Client: The target is N utilization substance protein B (NusB) from Lihuaxuella thermophila, a bacterial protein involved in transcription antitermination. The sequence may be only one domain of it.

Target: MMSRRTARETAIQTLYQMEFHPEDNDAVIRERGAGLKGPDHTFFLQLVEGVKNHTALIDSVIGRFLKAGWSVERLSSVDRAILRLSVSCSL

The binder is an antibody Fv, VH plus VL.

Starting design: VH: EVKLQESGPSLVKPSQTLSLTCSVTGDINTKTNWSWIRQFPGNRLEYMGFVLYLGRALYNPSLKSRISITRDTSKNQYYLDLNSVTTEDTAVYYCANGSRSYWGQGTTVTVSS VL: DIELTQSPATLSVTPGNSVSISCRASQSLSGSFEPPDYFWYQQKSHESPRLLIKYGSILGSGIPSRFSGSGSGTDFTLSINSVETEDLAVYFCQQQHGSIFTFGGGTKLEIK

Predicted structure:
Amino acid sequence: MMSRRTARETAIQTLYQMEFHPEDNDAVIRERGAGLKGPDHTFFLQLVEGVKNHTALIDSVIGRFLKAGWSVERLSSVDRAILRLSVSCSL
Amino acid sequence: EVKLQESGPSLVKPSQTLSLTCSVTGDINTKTNWSWIRQFPGNRLEYMGFVLYLGRALYNPSLKSRISITRDTSKNQYYLDLNSVTTEDTAVYYCANGSRSYWGQGTTVTVSS
Amino acid sequence: DIELTQSPATLSVTPGNSVSISCRASQSLSGSFEPPDYFWYQQKSHESPRLLIKYGSILGSGIPSRFSGSGSGTDFTLSINSVETEDLAVYFCQQQHGSIFTFGGGTKLEIK
């Protein structure tokens, strides 16, 4: 039984990878999701597409929580992926 | 269609800085990464680094102390500076987009006294 | 450090026959935050490299269907079905893992 934890972990990895493959987001999403089954695959897609389709809004929200002198662009790629998913899930 | 063109000197002396420009024209995706890749005599390819569309540059660790990749997005130009060059930096230098589906024609740089 | 070993280094083929080029990574990245991705390039004499295969098996834009990619883990293969004379080139594999890019040493395809 695959858990929602596995789908979230895969989504974070996917969002991270997409940053290094910005012209190929759909290919990355398809490749990384291929091993997920049924409801886990559906949940994975909801997570990743939610961030992809609303990135500007999500980044705006992240920016409001960052310390003075910090911006979304200064985050590590891993931290940005985690925060984007977390904010997307809170909306 | 995107076109990339490298420009800069073809001859650089040892210990100097190699400075190259990549000029990008055509249907430019503003959310792409831009890469520098070089090819040594004997055909070996080495990535040098790239700039993320958010502005952060990431470098091959073997070059980290000598390399700087910067950009001017208003001109669609991307720049490579490689400090303290030696004859081992003699290569063809390419720029490419993040998916490496578009490459410049390459510019040959010789490092020689 | 990851090394990619291509084999064979040189391959000679009669037009119409099929060939395969192997690419092997020196170590697995299983357990990494993300798995690596693999790409194949063709470089003809006096030209820039041309992307053939992305993400192990996806054809690049405008690439003939006689090219295909397969493999998993540390072993990846480029196949050329029914080689044509214009396929004379050097072929490179490449791994991308996050911001780290590694190229194979190349395979020269010669036409008999």

Which surface does it sit on, and what are your answers based on?

Consultant: The site is mostly helical, with a short loop running from H21 to D24. The target offers greasy or aromatic residues (I12, Y16, F20, V78) among charged ones (E9, D24, E31, R32, E73, R80). In the starting model, VH covers F20 and reaches E73 and R80, while VL lies along I12 to Y16, the loop and R32. Everything here, structures and rankings alike, comes from computation; nothing has been measured in a laboratory. "Higher" and "lower" refer to predicted binding. Antibody residues are counted straight along each chain, not by an antibody numbering scheme.

Client: Take the first mutant: VL D37K and Y55N, in CDR-L1 and CDR-L2, with S99V in CDR-L3. How does it do?

Consultant: It ranks far lower, so the starting design remains the current lead. Before the changes, D37 hydrogen-bonds the target's Q17 and forms a salt bridge with its R32, Y55 bonds and covers H21 and D24, and S99 only grazes F20. The mutant gives no dependable pose, so its new contacts can't be read. One likely problem is that K37 brings a positive charge towards the target's positive R32, but the three changes aren't separated.

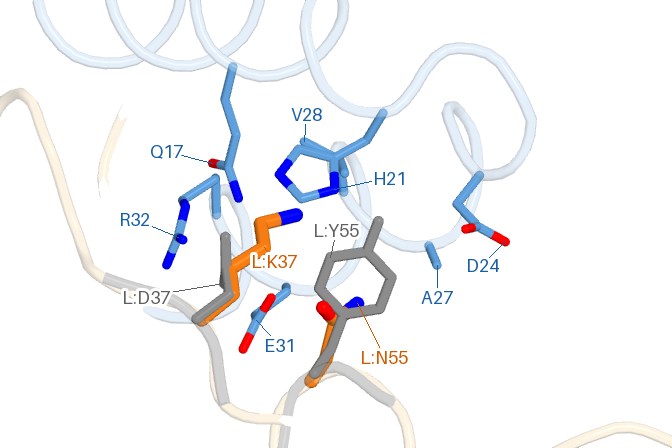
Close-up of VL Y55N and D37K, the mutant laid onto the earlier design's pose, with old side chains gray, new ones orange and target residues, including H21, D24 and R32, blue. Dashes in these pictures mark polar contacts in a single prediction; the discussion ignores those that don't recur across predictions.

Client: Next, VH T30S in CDR-H1, VL E34W in CDR-L1 and VL S57K in CDR-L2?

Consultant: This mutant ranks higher and becomes the current lead, carrying all three changes. E34 touches only the target's Y16, whereas W34 lies against I12, Q13, Y16 and V78. S57 has no steady contact; K57 forms a salt bridge with the target's E31. Position 30 touches nothing steadily in either form. A broad aromatic side chain on a greasy patch and a positive charge beside an acid both make chemical sense, though the mutant can't say which matters more.

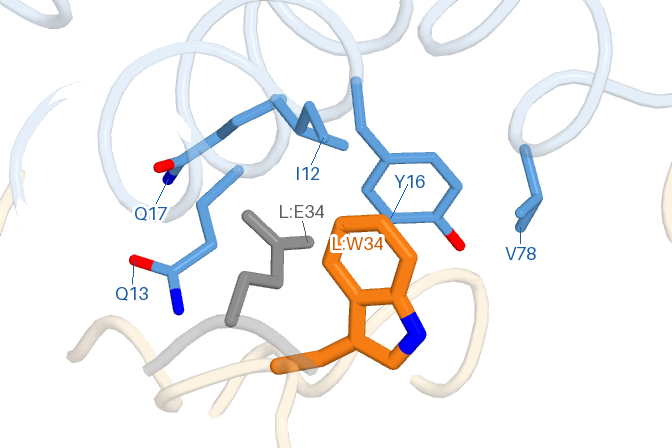
Close-up of VL E34W, with the target's I12, Q13, Y16, Q17 and V78.

Client: What about VL L59R alone, also in CDR-L2?

Consultant: Its rank is essentially unchanged, and the current lead stays as it is. Neither L59 nor R59 has a steady contact with the target, which probably explains why even a swap from greasy to charged matters so little here.

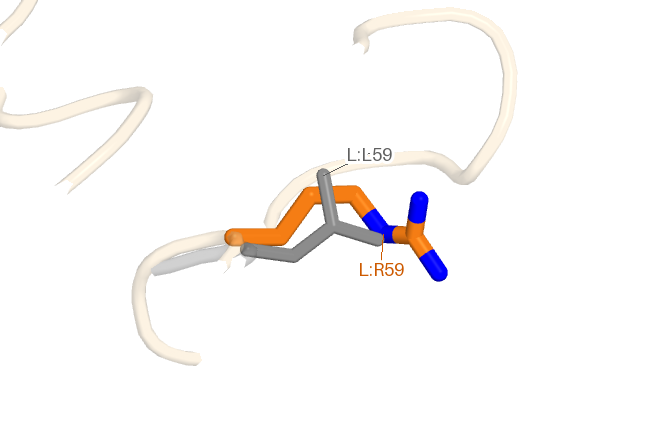
Close-up of VL L59R, with no target residue near enough to be drawn.

Client: Then VH N33V in CDR-H1, VL W34I in CDR-L1, and VL K54T in the framework next to CDR-L2?

Consultant: Far lower; the current lead is kept. In the lead, the N33 side chain hydrogen-bonds the backbone of the target's E19 and F20, W34 covers its greasy patch, and K54 forms a salt bridge with D24. No dependable pose emerges for the mutant. Valine's side chain can't hydrogen-bond and threonine carries no charge, so lost polar contacts are a plausible cause, but the blame can't be divided among the three.

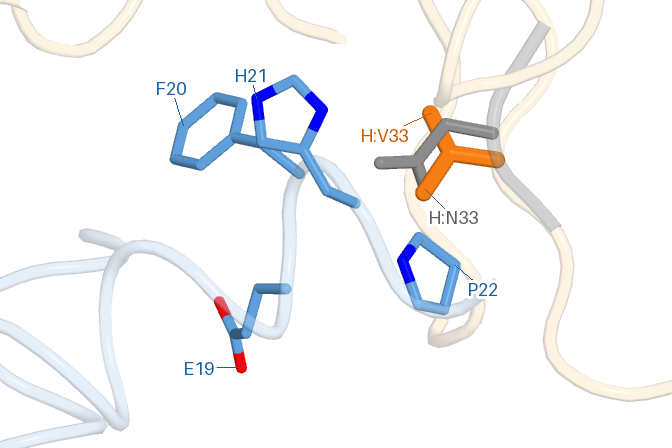
Close-up of VH N33V, with the target's E19, F20, H21 and P22.

Client: Now VH L58W in CDR-H2, with VL D37S and F39S in CDR-L1?

Consultant: That one ranks lower, and the current lead stands. L58 rests on the target's F20, but W58 finds no steady contact. S37 loses the salt bridge to R32 and merely brushes Q17 and H21. S39 no longer covers H21, as F39 does. Losing the negative charge opposite R32 probably hurts, though any of the three could contribute.

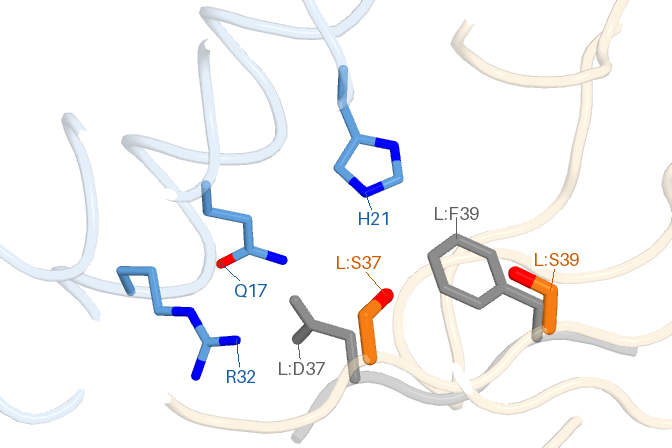
Close-up of VL D37S and F39S, with the target's Q17, H21 and R32.

Client: And VH L52I in CDR-H2 with VL K57G in CDR-L2?

Consultant: The pair ranks far lower, leaving the current lead in place. L52 makes only light contact with the target's E19, F20, S77 and R80, while K57 holds E31 through a salt bridge. The model again settles on no reliable pose. Glycine certainly can't replace lysine's charge, but whether that or the subtler leucine-to-isoleucine change does the damage is unresolved.

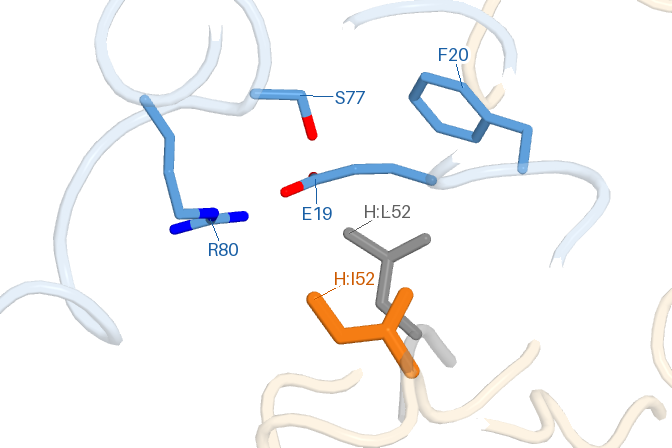
Close-up of VH L52I, with the target's E19, F20, S77 and R80.

Client: How about VH T32Q and N33D in CDR-H1, plus VL P35L in CDR-L1?

Consultant: Also far lower, with no trustworthy pose, so the current lead carries on. It has T32 against the target's E23, N33 bonded to the backbone of E19 and F20, and P35 against Q13 and R32, with a hydrogen bond from P35's own backbone to R32. With no readable contacts in the mutant, the cause stays open.

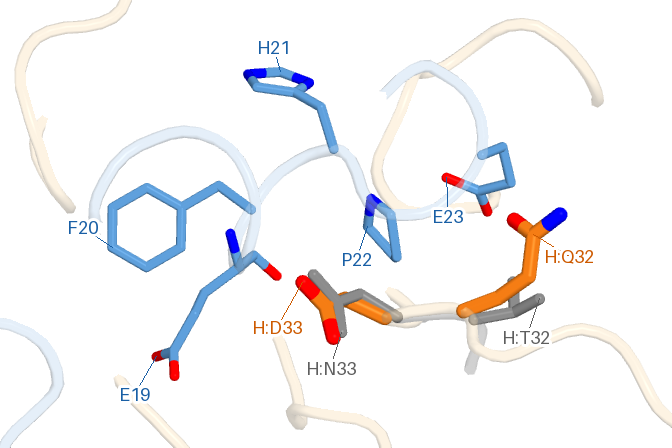
Close-up of VH N33D and T32Q, the mutant laid onto the earlier design's pose, with the target's E19, F20, H21, P22 and E23.

Client: VH L54M and A57I, both in CDR-H2, together with VL L59R again?

Consultant: This mutant ranks higher, so all three changes enter the current lead. The contacts don't explain it. M54 touches the target's E73 and R80 just as L54 does, and positions 57 and 59 have no steady contact before or after. L59R makes no real difference alone, which points towards the VH changes, without proving it.

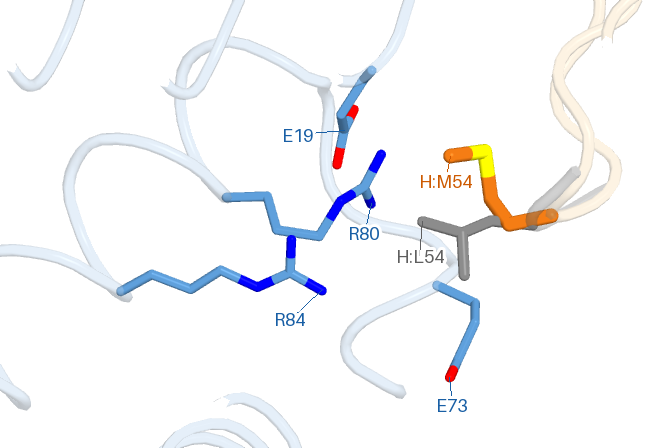
Close-up of VH L54M, with the target's E19, E73, R80 and R84.

Client: VH L58Y on its own, in CDR-H2?

Consultant: It ranks higher, and Y58 joins the current lead. L58 touches only the target's F20. Y58 keeps that contact, adds S77, and hydrogen-bonds both the side chain and the backbone of S77. Tyrosine probably suits this spot because it offers an aromatic ring for F20 and a polar group for the serine. As a single change, it earns the credit itself.

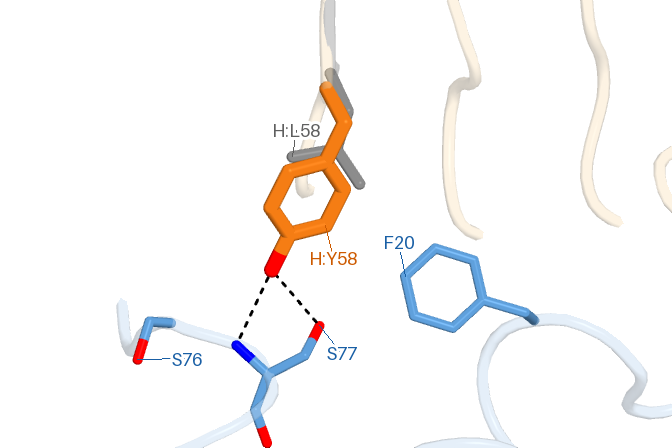
Close-up of VH L58Y, with the target's F20, S76 and S77.

Client: VH N33D again, now with VL P35L and VL K57S?

Consultant: Far lower, and the current lead holds. This time there is a pose to read, and it shifts. D33 loses the hydrogen bonds to the backbone of the target's E19 and F20 and sits near E23, another negative charge. L35 keeps its backbone bond to R32 but loses its packing against Q13 and R32. S57 trades the salt bridge with E31 for a hydrogen bond. VH F50 and L52 also come away from F20. Repulsion between D33 and E23 is a reasonable suspect, not an isolated cause.

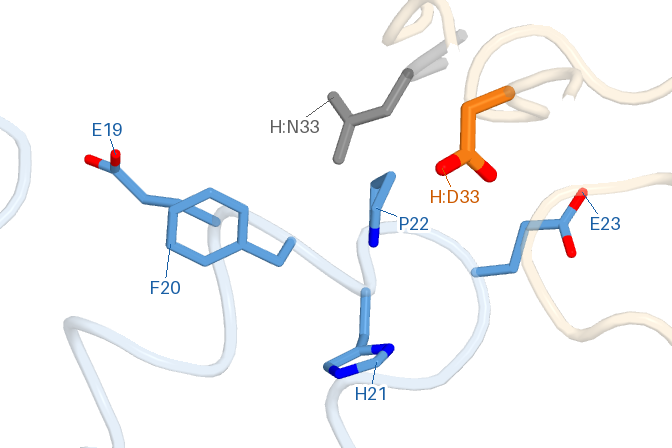
Close-up of VH N33D, with the target's E19, F20, H21, P22 and E23.

Client: VH K31N in CDR-H1, VL F33G in CDR-L1 and VL K57S in CDR-L2?

Consultant: Far lower again; the current lead doesn't change. F33 lies against the target's E9, I12 and Q13, and its backbone hydrogen-bonds Q13. G33 keeps none of this. S57 only grazes E31, without the salt bridge, while position 31 makes the same faint contact with P22 either way. The missing side chain at 33 and the missing charge at 57 are both likely contributors.

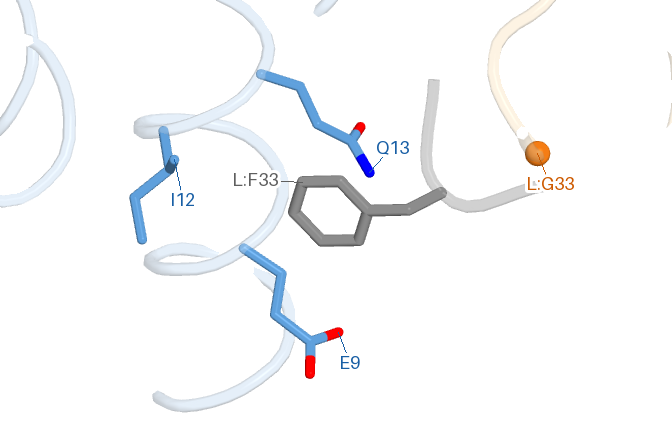
Close-up of VL F33G, with the target's E9, I12 and Q13.

Client: What if VL F33 becomes asparagine instead, F33N, alongside VH Y53F in CDR-H2 and VL K57R?

Consultant: The rank barely moves, and the current lead is retained. N33 gives up the packing against the target's E9, I12 and Q13 but keeps the backbone hydrogen bond to Q13. F53 still rests on P22, as Y53 does, and R57 preserves the salt bridge with E31, as expected from its matching charge. Small gains and losses could be cancelling out within the set.

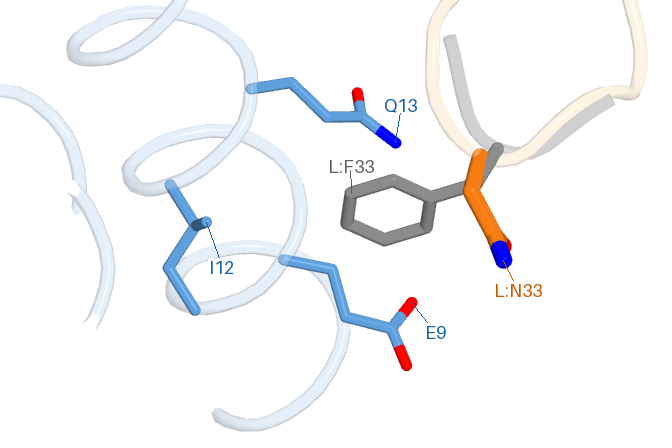
Close-up of VL F33N, with the target's E9, I12 and Q13.

Client: VH Y53W in CDR-H2 with VL Y55I in CDR-L2?

Consultant: The double mutant ranks lower, so the current lead remains. W53 still covers the target's P22. I55 touches only H21, losing the hydrogen bonds to H21 and D24 and the packing on D24 and V28. Isoleucine's side chain can't hydrogen-bond, which makes Y55I the likelier culprit, though the two changes aren't tested apart.

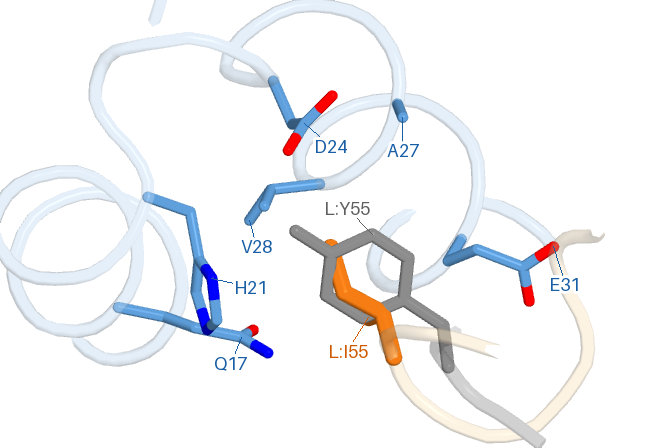
Close-up of VL Y55I, with the target's Q17, H21, D24, A27, V28 and E31.

Client: VL F101I alone, in CDR-L3?

Consultant: It ranks lower, and the current lead keeps F101. Phenylalanine rests on the target's F20; isoleucine has no steady contact there. Nearby, VL Q96 loses its hydrogen bond to Q17, and the backbone of VL S99 loses its bond to Y16. Isoleucine is greasy too, so the smaller, non-aromatic shape is the probable weakness.

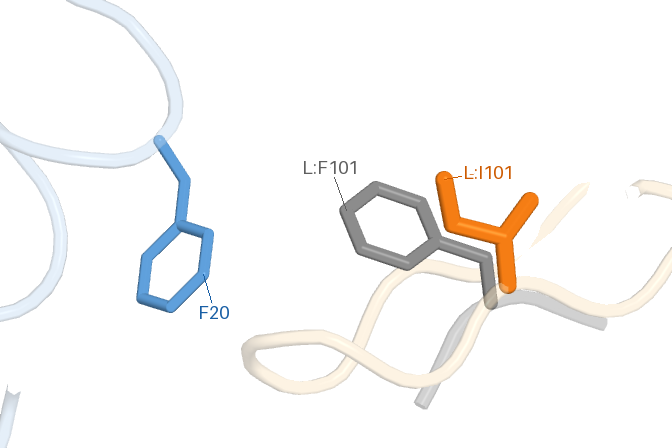
Close-up of VL F101I, with the target's F20.

Client: VH F50N in CDR-H2 with VL G60S in CDR-L2?

Consultant: The mutant ranks higher, and both changes go into the current lead. The contacts offer no explanation: F50 rests on the target's F20, N50 only skims it, and position 60 touches nothing steadily in either form. Evidently, less contact with F20 at this position needn't mean a lower predicted rank.

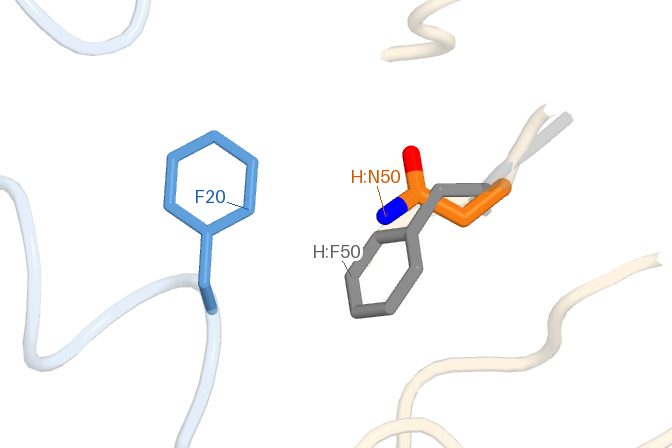
Close-up of VH F50N, with the target's F20.

Client: And reversing that with VH N50F, while making VL F101K?

Consultant: Far lower; the current lead is untouched. F50 regains its contact with the target's F20, but K101 loses the one F101 has. VH N33 also drops its bond to the backbone of F20, and Y58 its bond to the backbone of S77. A charged lysine is a poor substitute for an aromatic ring facing F20, a likely but not isolated reason.

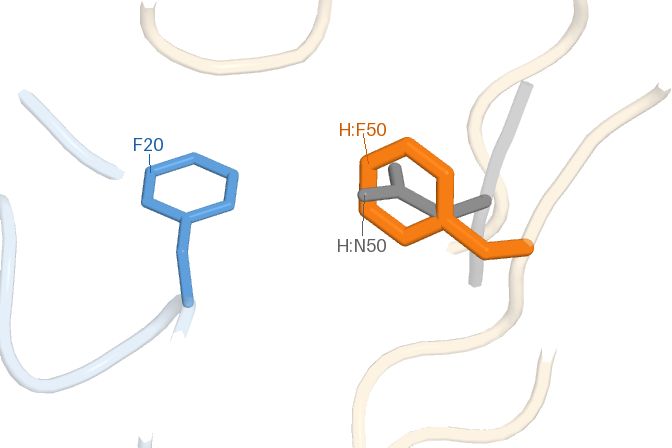
Close-up of VH N50F, with the target's F20.

Client: So which design comes out on top?

Consultant: The current lead, from the mutant with F50N and G60S, is the overall best and ranks far higher than the start. It carries VH T30S, F50N, L54M, A57I and L58Y, and VL E34W, S57K, L59R and G60S.

Final design: VH: EVKLQESGPSLVKPSQTLSLTCSVTGDINSKTNWSWIRQFPGNRLEYMGNVLYMGRIYYNPSLKSRISITRDTSKNQYYLDLNSVTTEDTAVYYCANGSRSYWGQGTTVTVSS VL: DIELTQSPATLSVTPGNSVSISCRASQSLSGSFWPPDYFWYQQKSHESPRLLIKYGKIRSSGIPSRFSGSGSGTDFTLSINSVETEDLAVYFCQQQHGSIFTFGGGTKLEIK

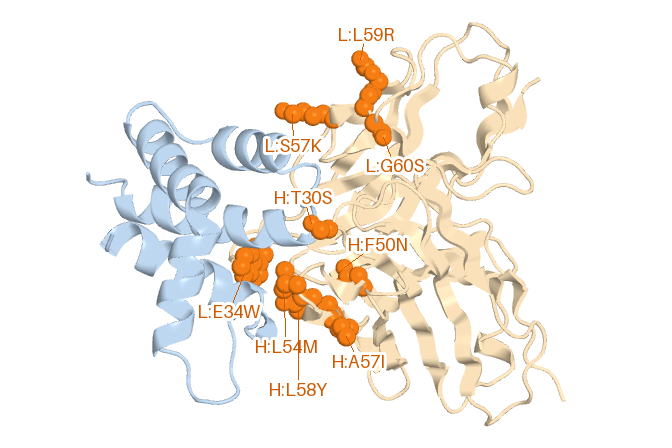
The whole final complex, with the target pale blue, the antibody pale orange and the side chains that differ from the start shown as orange spheres.

Client: What does this target want from a binder?

Consultant: The predictions favor aromatic side chains around the target's greasy patches. VH Y58 serves F20 and S77, and VL F101 also serves F20; single changes support both. VL W34 covers Q13, Y16 and V78, but its evidence comes from combined changes. VH 50 doesn't need to be aromatic.

Charge should be matched: VL K54 to D24, lysine or arginine at VL 57 to E31, and VL D37 to R32. VH N33 should stay able to bond the backbone of E19 and F20, and VL Y55 to bond H21 and D24. Every mutant that disrupts these ranks lower, but always with companion changes.

The predictions advise against an acid at VH 33, a positive charge at VL 37, and isoleucine or lysine at VL 101. More tentatively, they also disfavor glycine at VL 33, leucine at VL 35 and tryptophan at VH 58. VL 59 looks free to vary. The gains that came with VH L54M and A57I, and with F50N and VL G60S, are worth keeping, but their cause is unknown.